Scientist: Which surface does this minibinder cover on its target, a putative phage metallopeptidase domain-containing protein from the Microgenomates group?

The target sequence is: MRKPSGQWDFVPAEDVRELVADLVHRLEFEHIQLPNIFCVRSRGSRTRAYARIWGLSRIFQVTAGFAPTYVIEVLSQHFDKLPFHEQQKVIIHELLHIPKTFSGALLSHKGRYHAVDHKTVEQLFKRL

The 74-residue starting binder is: MSRAWELKKQQDEDDDESEEEQREAEAALLAFLRSMSPSPSFRLLLQSIGKFAEGDDEEGARLFAEARELKARE

Predicted complex (target, then binder):
């Protein structure tokens, strides 16, 4: 067995939640509903990403009146080693995947939705 | 069916994970969110999402209907 159960242990990431709240406020991301964002930390994933974002499908929101939900996950083995300014940029990048409609959808680098790119992250970071 | 999958990670910048590993992460995240949520209706919704992700559409739909009914009473 290459991965024991529990390699996907998620724990709350209150530091990330505080960072998200600060960035949302300072960058004036008025579309983001902070109560509907969960922030978690994980360990043991083989992904090389510093963070990733999960979105709850819009169909459940529309048909039953549930609020859109997003989860921002930081990968502890990579994210925690970054200097704070780089952590800020990583989180800005994840927040840019959230559409202005706050719909539960995720904007992609590669597709049908508005692209997320490094220049935008840098421009936003300079405004802090 | 892909629209029934409710917890999407960013498509990725990084794909060292196999598809099976990604599905395991999704299931673990849903279980974790269920343990954190104080809302009984939201917990049922997360269970429903998990069943749809497993391909058990009948149970997924049943749990979704239950979640919607409970949400309406909250």
């Amino acid at each position: 067995m290459r991965k024991p159960s529990g390699q996907w242990d998620f724990v709350p990431a209150e530091d990330v939640r505080e960072l998200v709240a600060d960035l949302v406020h300072r960058l004036e991301f008025e579309h983001i509903q902070l109560p509907n964002i969960f922030c978690v930390r994980s360990r043991g994933s083989r992904t090389r990403a510093y963070a990733r974002i999960w979105g709850l499908s819009r169909i459940f929101q529309v048909t039953a009146g549930f609020a859109p939900t997003y989860v921002i996950e930081v990968l502890s083995q990579h994210f925690d080693k970054l200097p704070f300014h780089e952590q800020q940029k990583v989180i800005i990048h994840e927040l840019l995947h959230i559409p202005k409609t706050f719909s539960g959808a995720l904007l992609s680098h590669k597709g049908r939705y508005h692209a997320v790119d490094h220049k935008t992250v840098e421009q936003l970071f300079k405004r802090l | 069916m892909s629209r029934a999958w409710e917890l999407k990670k960013q498509q990725d910048e990084d794909d060292d994970e196999s598809e099976e590993e990604q599905r395991e992460a999704e299931a673990a995240l849903l279980a974790f969110l269920r343990s954190m949520s104080p809302s009984p209706s939201f917990r049922l919704l997360l269970q429903s999402i998990g069943k749809f992700a497993e391909g058990d559409d009948e149970e997924g739909a049943r749990l979704f209907a239950e979640a919607r009914e409970l949400k309406a009473r909250e």

Colleague: It covers a set of strands rich in aromatic and aliphatic side chains, along with neighbouring loops and helices. The binder brings a short strand, a long loop and three helices. All structures and binding effects here are computed, not measured. Each candidate carries one mutation and is compared with the template, the best design so far.

Scientist: What does Arg3Tyr do, in the binder's opening loop?

Colleague: The predicted effect is neutral. Arg3 makes a backbone hydrogen bond to target Ser57, which tyrosine only grazes. Elsewhere, binder Lys8 gains contact with target Ser108, and binder Asp14 leaves target Arg48. The starting design remains the template.

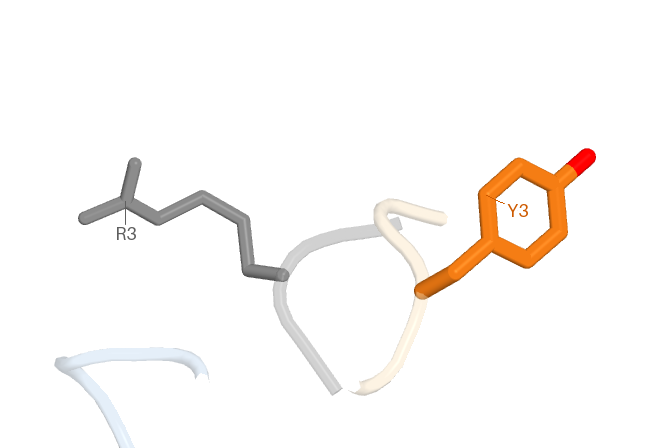
Arg3Tyr, with the old binder laid onto the new pose, the old side chain gray and the new one orange; target residues, blue in close-ups, are too distant to be drawn. Only one of the repeated predictions is pictured each time, with dashes for its possible hydrogen bonds; a bond that most other predictions lack is treated as absent in the text.

Scientist: And Phe32Val, in the first helix?

Colleague: This candidate ranks better and becomes the template. Phenylalanine lies against target Phe10, Val11, Pro12 and Val40, and valine keeps the first three. Binder Met36 now reaches Val40, binder Phe42 meets target Phe38, and binder Arg68 hydrogen-bonds to the backbone of target Thr63, though binder Asp16 leaves target Arg46. A smaller hydrophobic side chain may let its neighbours settle closer.

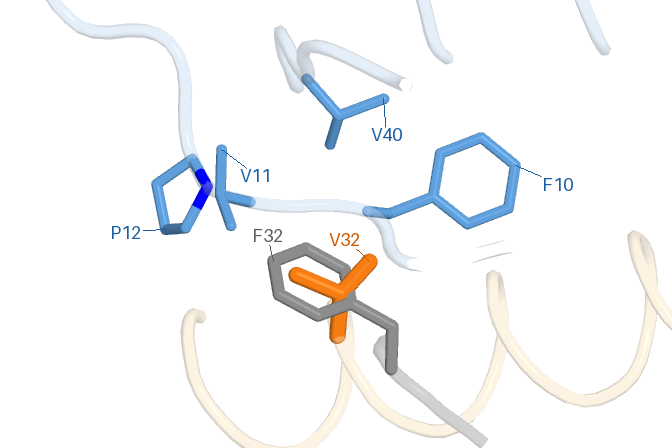
Phe32Val with target Phe10, Val11, Pro12 and Val40.

Scientist: How does Arg68Lys fare, in the third helix?

Colleague: It ranks about the same, so arginine stays. Lysine, also long and positive, preserves both the bond to the backbone of target Thr63 and the contact with target Ala64. Gains elsewhere, including binder Ala67 against target Phe66, bring no evident advantage.

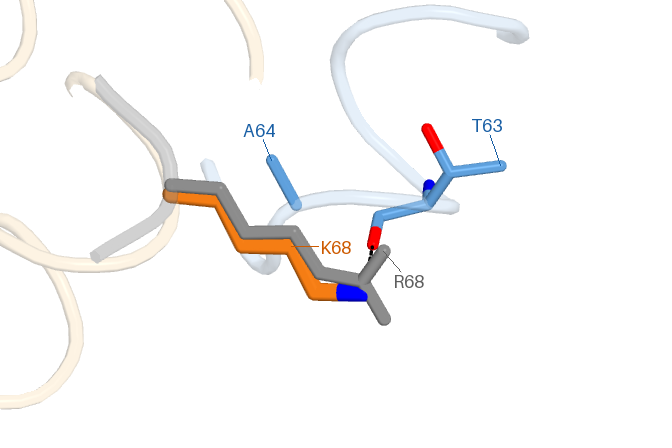
Arg68Lys with target Thr63 and Ala64.

Scientist: What about Glu21Leu, in the first helix?

Colleague: Predicted binding is essentially unchanged, as is the template. Glutamate rests against target Trp8 and forms a salt bridge with target Arg46, whereas leucine has only a backbone hydrogen bond to Trp8. The salt bridge therefore looks dispensable.

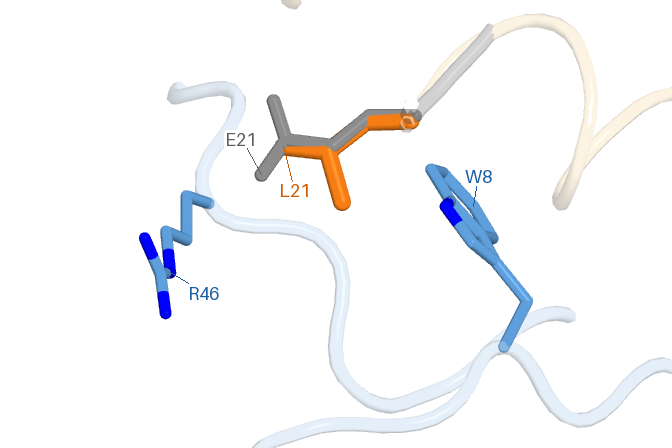
Glu21Leu with target Trp8 and Arg46.

Scientist: What happens with Lys71Trp, in the third helix?

Colleague: It is a poorer predicted binder, so lysine stays. Both residues lie against target Gly65 and Phe66, and tryptophan adds a hydrogen bond to the Gly65 backbone. Binder Asp15 and Ala67 also gain contacts. These changes don't explain the decline, and they show that extra contacts need not improve a design.

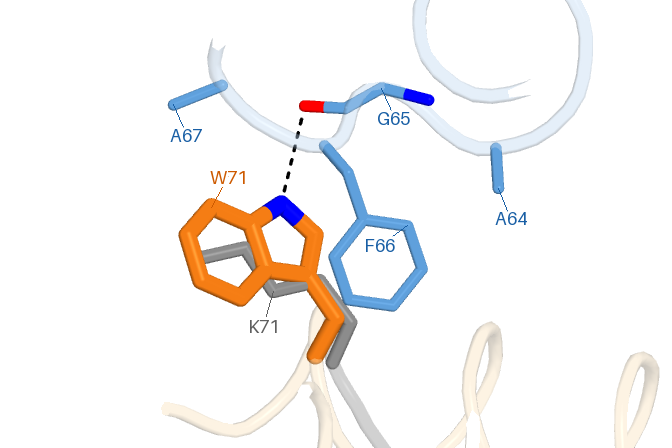
Lys71Trp with target Ala64, Gly65, Phe66 and Ala67.

Scientist: And Gln22Lys, in the first helix?

Colleague: The predicted effect is neutral, and the mutation is not kept. Glutamine only brushes target Trp54, and lysine finds no lasting partner, so little is lost. Binder Glu17 gains a hydrogen bond to target Thr47 without apparent benefit.

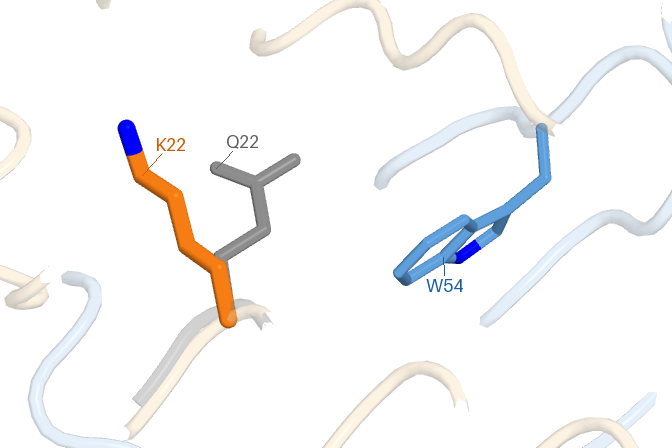
Gln22Lys with target Trp54.

Scientist: Glu17Arg reverses a charge in the long loop. How does it rank?

Colleague: About level with the template, which stays. Both residues contact target Trp8. Glutamate forms a salt bridge with target Arg52, while arginine sits near that like charge but pairs with target Glu73. The new attraction may offset the repulsion.

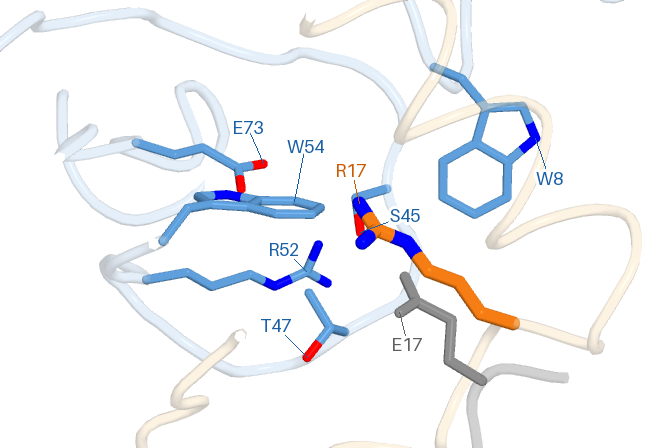
Glu17Arg with target residues including Trp8, Arg52 and Glu73.

Scientist: What does Arg68Gln do, in the third helix?

Colleague: It makes no appreciable predicted difference and is set aside. Glutamine's amide can also donate a hydrogen bond, and it keeps the link to the backbone of target Thr63 and the contact with target Ala64. Positive charge seems unnecessary here.

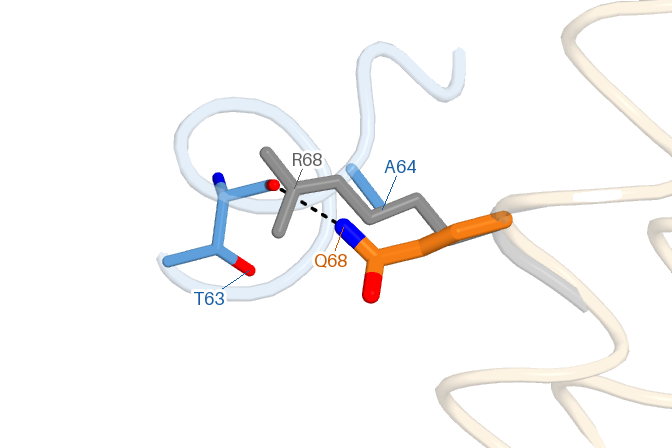
Arg68Gln with target Thr63 and Ala64.

Scientist: And Gln10Trp, just after the binder's strand?

Colleague: This candidate ranks about the same. Glutamine has no persistent contact in the template, while tryptophan leans on target His109 and hydrogen-bonds to it. Holding a flexible loop in place may cost what that contact provides. Glutamine stays.

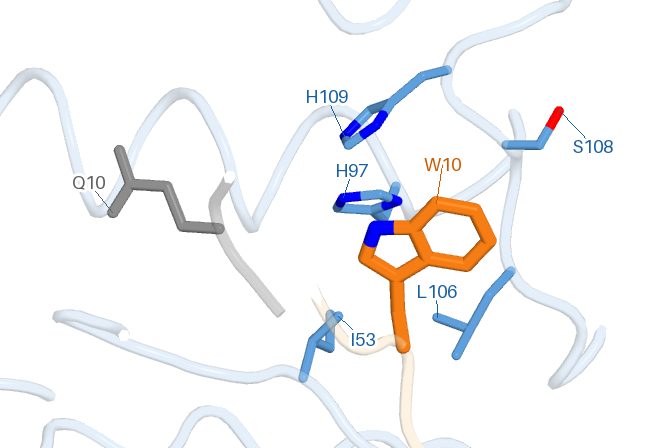
Gln10Trp, with the old binder laid onto the new pose, beside target residues including His97, Leu106 and His109.

Scientist: How about Glu13Lys, further along that loop?

Colleague: Its predicted effect is neutral, leaving the template as it is. Glutamate hardly reaches target Lys110, and lysine has no stable contact. Binder Ala67 meets target Phe66, while binder Arg68 loses its bond to target Thr63.

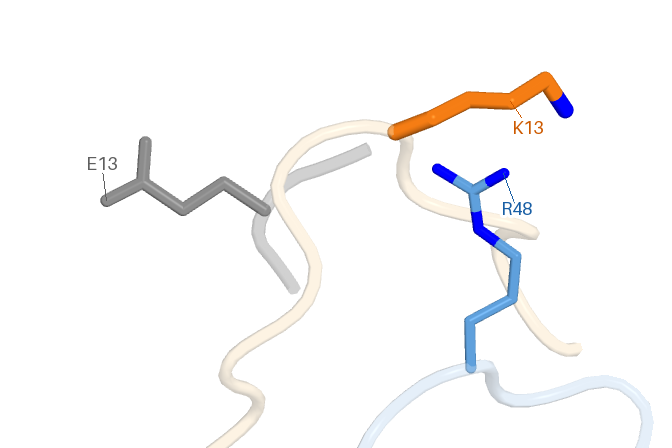
Glu13Lys, with the old binder laid onto the new pose, beside target Arg48.

Scientist: And Gln11Leu, in the same loop?

Colleague: It is a comparable predicted binder and is not carried forward. Leucine settles against target His109, which glutamine only skims. As with Gln10Trp, more contact with this histidine brings no clear reward.

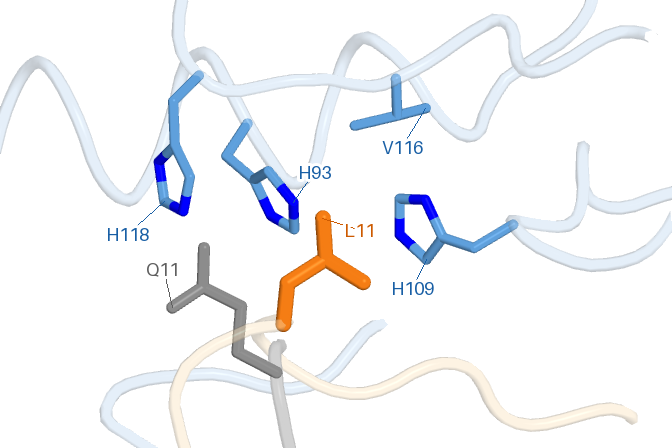
Gln11Leu with target His93, His109, Val116 and His118.

Scientist: What comes of Ala4Gly, just before the strand?

Colleague: The ranking hardly moves, and alanine stays. Alanine shares a backbone-to-backbone hydrogen bond with target Ser57 and touches target Phe60, while the more flexible glycine only grazes both. Binder Leu29 gains target Val40, and binder Arg68 loses its hydrogen bond. The contacts leave it unclear why the losses are tolerated.

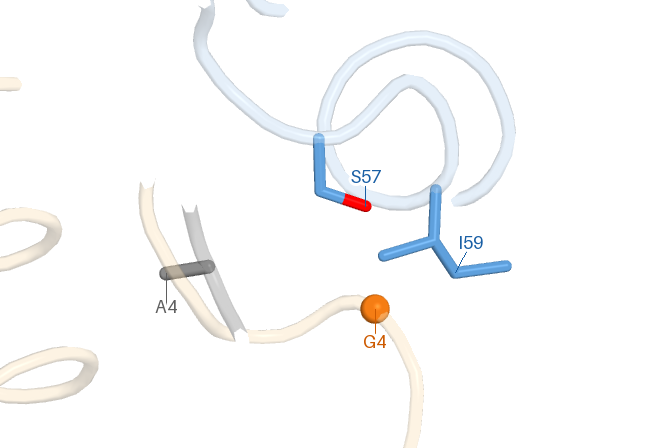
Ala4Gly, with the old binder laid onto the new pose, beside target Ser57 and Ile59.

Scientist: What about Gln22Arg, in the first helix?

Colleague: The predicted effect is positive, so Arg22 joins Val32 in the template. Arginine lies against target Trp54, which glutamine scarcely reaches. Since lysine is neutral in effect here, charge alone is an unlikely explanation. Arginine's longer reach and flat guanidinium group probably suit the indole ring.

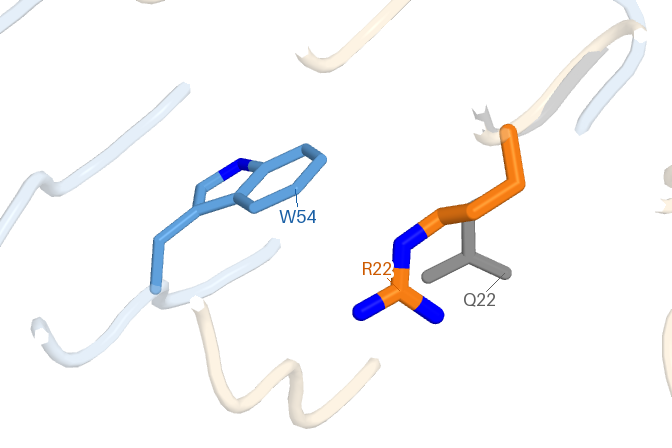
Gln22Arg with target Trp54.

Scientist: And Ala4Leu, in the opening loop?

Colleague: It ranks worse and is dropped. Leucine keeps alanine's backbone bond to target Ser57 and its contact with target Phe60. Binder Ile49 gains target Leu56, and binder Arg68 loses its bond to target Thr63, but that loss also occurs in neutral candidates. Given that glycine is tolerated, bulk may be awkward here, though the contacts don't establish it.

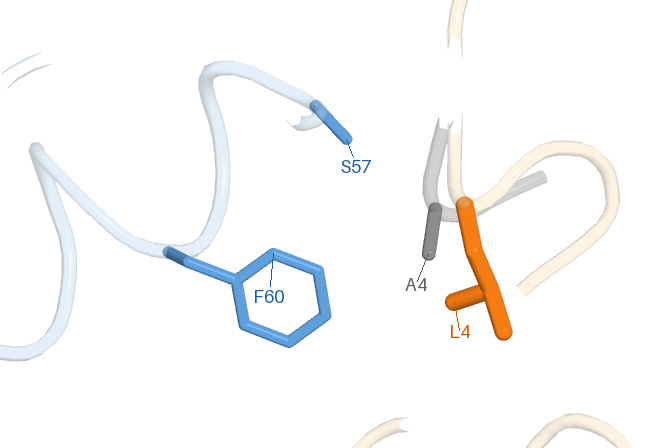
Ala4Leu with target Ser57 and Phe60.

Scientist: How does Arg68Val do, in the third helix?

Colleague: The predicted effect is neutral, and arginine remains. Valine's short, nonpolar side chain cannot hydrogen-bond to target Thr63 and only brushes target Ala64. Together with the lysine and glutamine candidates, this suggests that arginine's contacts with those two residues contribute little.

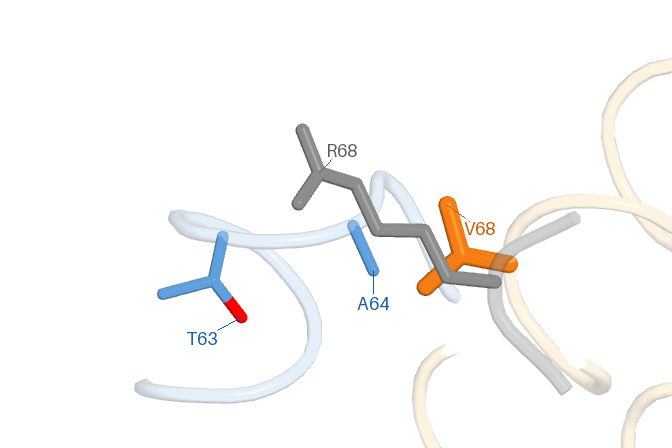
Arg68Val with target Thr63 and Ala64.

Scientist: What does Leu29Asp do, in the first helix?

Colleague: It is a far poorer predicted binder, so leucine stays. Leucine nestles among target Phe10, Trp54 and Val71. With aspartate, the binder cannot be placed reliably, so its contacts are unknown. The likely cause is the cost of burying a charge in a hydrophobic patch while giving up leucine's packing.

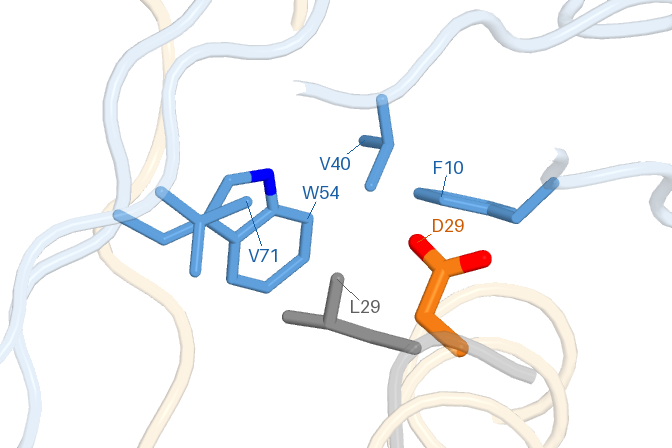
Leu29Asp, with the variant laid onto the earlier design's pose, beside target Phe10, Val40, Trp54 and Val71.

Scientist: And Phe52Trp, in the second helix?

Colleague: This is a better predicted binder and becomes the template. In the preceding template, phenylalanine has no sustained target contact, whereas tryptophan rests against target Phe60. Its larger ring system plausibly spans the gap more consistently.

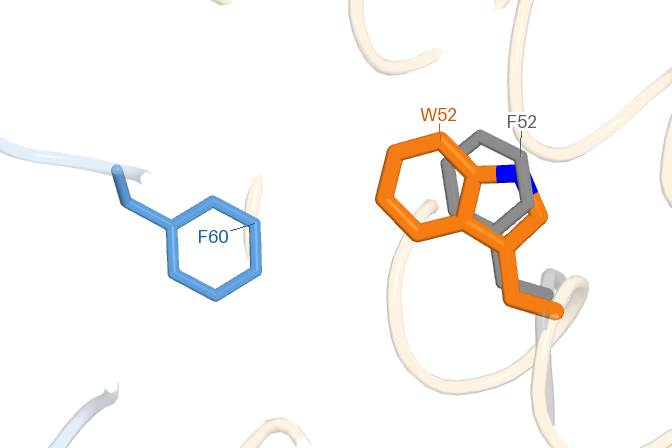
Phe52Trp with target Phe60.

Scientist: What about Asp14His, in the long loop?

Colleague: It ranks about the same and is not kept. Aspartate has no regular partner, and histidine only skims target Arg48, so neither seems to contribute much. Binder Phe42 loses contact with target Thr69 at no evident cost.

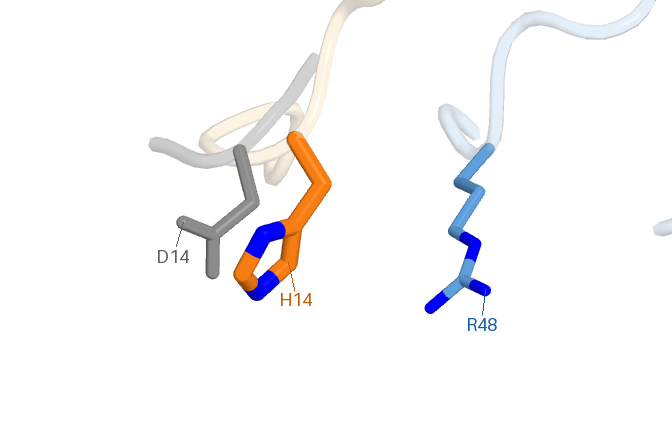
Asp14His with target Arg48.

Scientist: Which design is best overall?

Colleague: The one carrying Phe32Val, Gln22Arg and Phe52Trp. It ranks far better than the start, and its interface is predicted with confidence.

Its sequence is: MSRAWELKKQQDEDDDESEEERREAEAALLAVLRSMSPSPSFRLLLQSIGKWAEGDDEEGARLFAEARELKARE

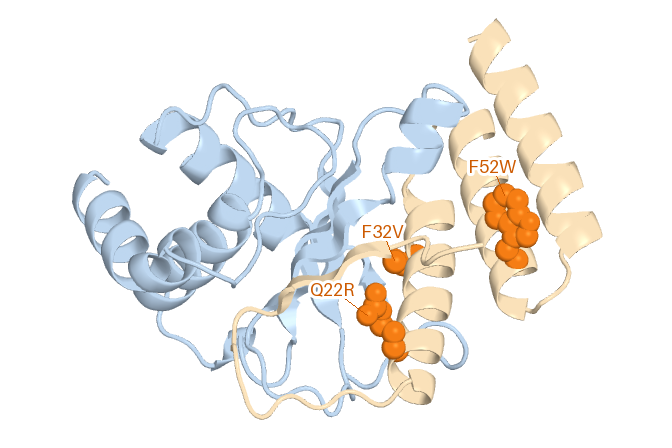
The whole final complex, with the target pale blue, the binder pale orange and the side chains that differ from the start as orange spheres.

Scientist: So what does this target want from a binder?

Colleague: The predictions favor hydrophobic packing across its strands, with leucine at binder position 29 against target Phe10, Trp54 and Val71, and compact valine over phenylalanine at 32. They also favor broad, flat side chains against its aromatic rings: arginine at 22 for target Trp54 and tryptophan at 52 for target Phe60.

In the model, binder Leu33, Met36 and Phe42 cover target Phe38, and binder Leu45, Ile49 and Phe64 gather around target Phe60. The binder's strand pairs with the backbone of target Ile53 and Gly55, setting binder Trp5 and Leu7 against target Trp54. No candidate tests those positions.

The predictions are largely indifferent to the substitutions tried in the long loop and at binder positions 3, 21 and 68. They favor keeping position 4 small, avoiding tryptophan at 71 and, above all, keeping aspartate's charge away from position 29.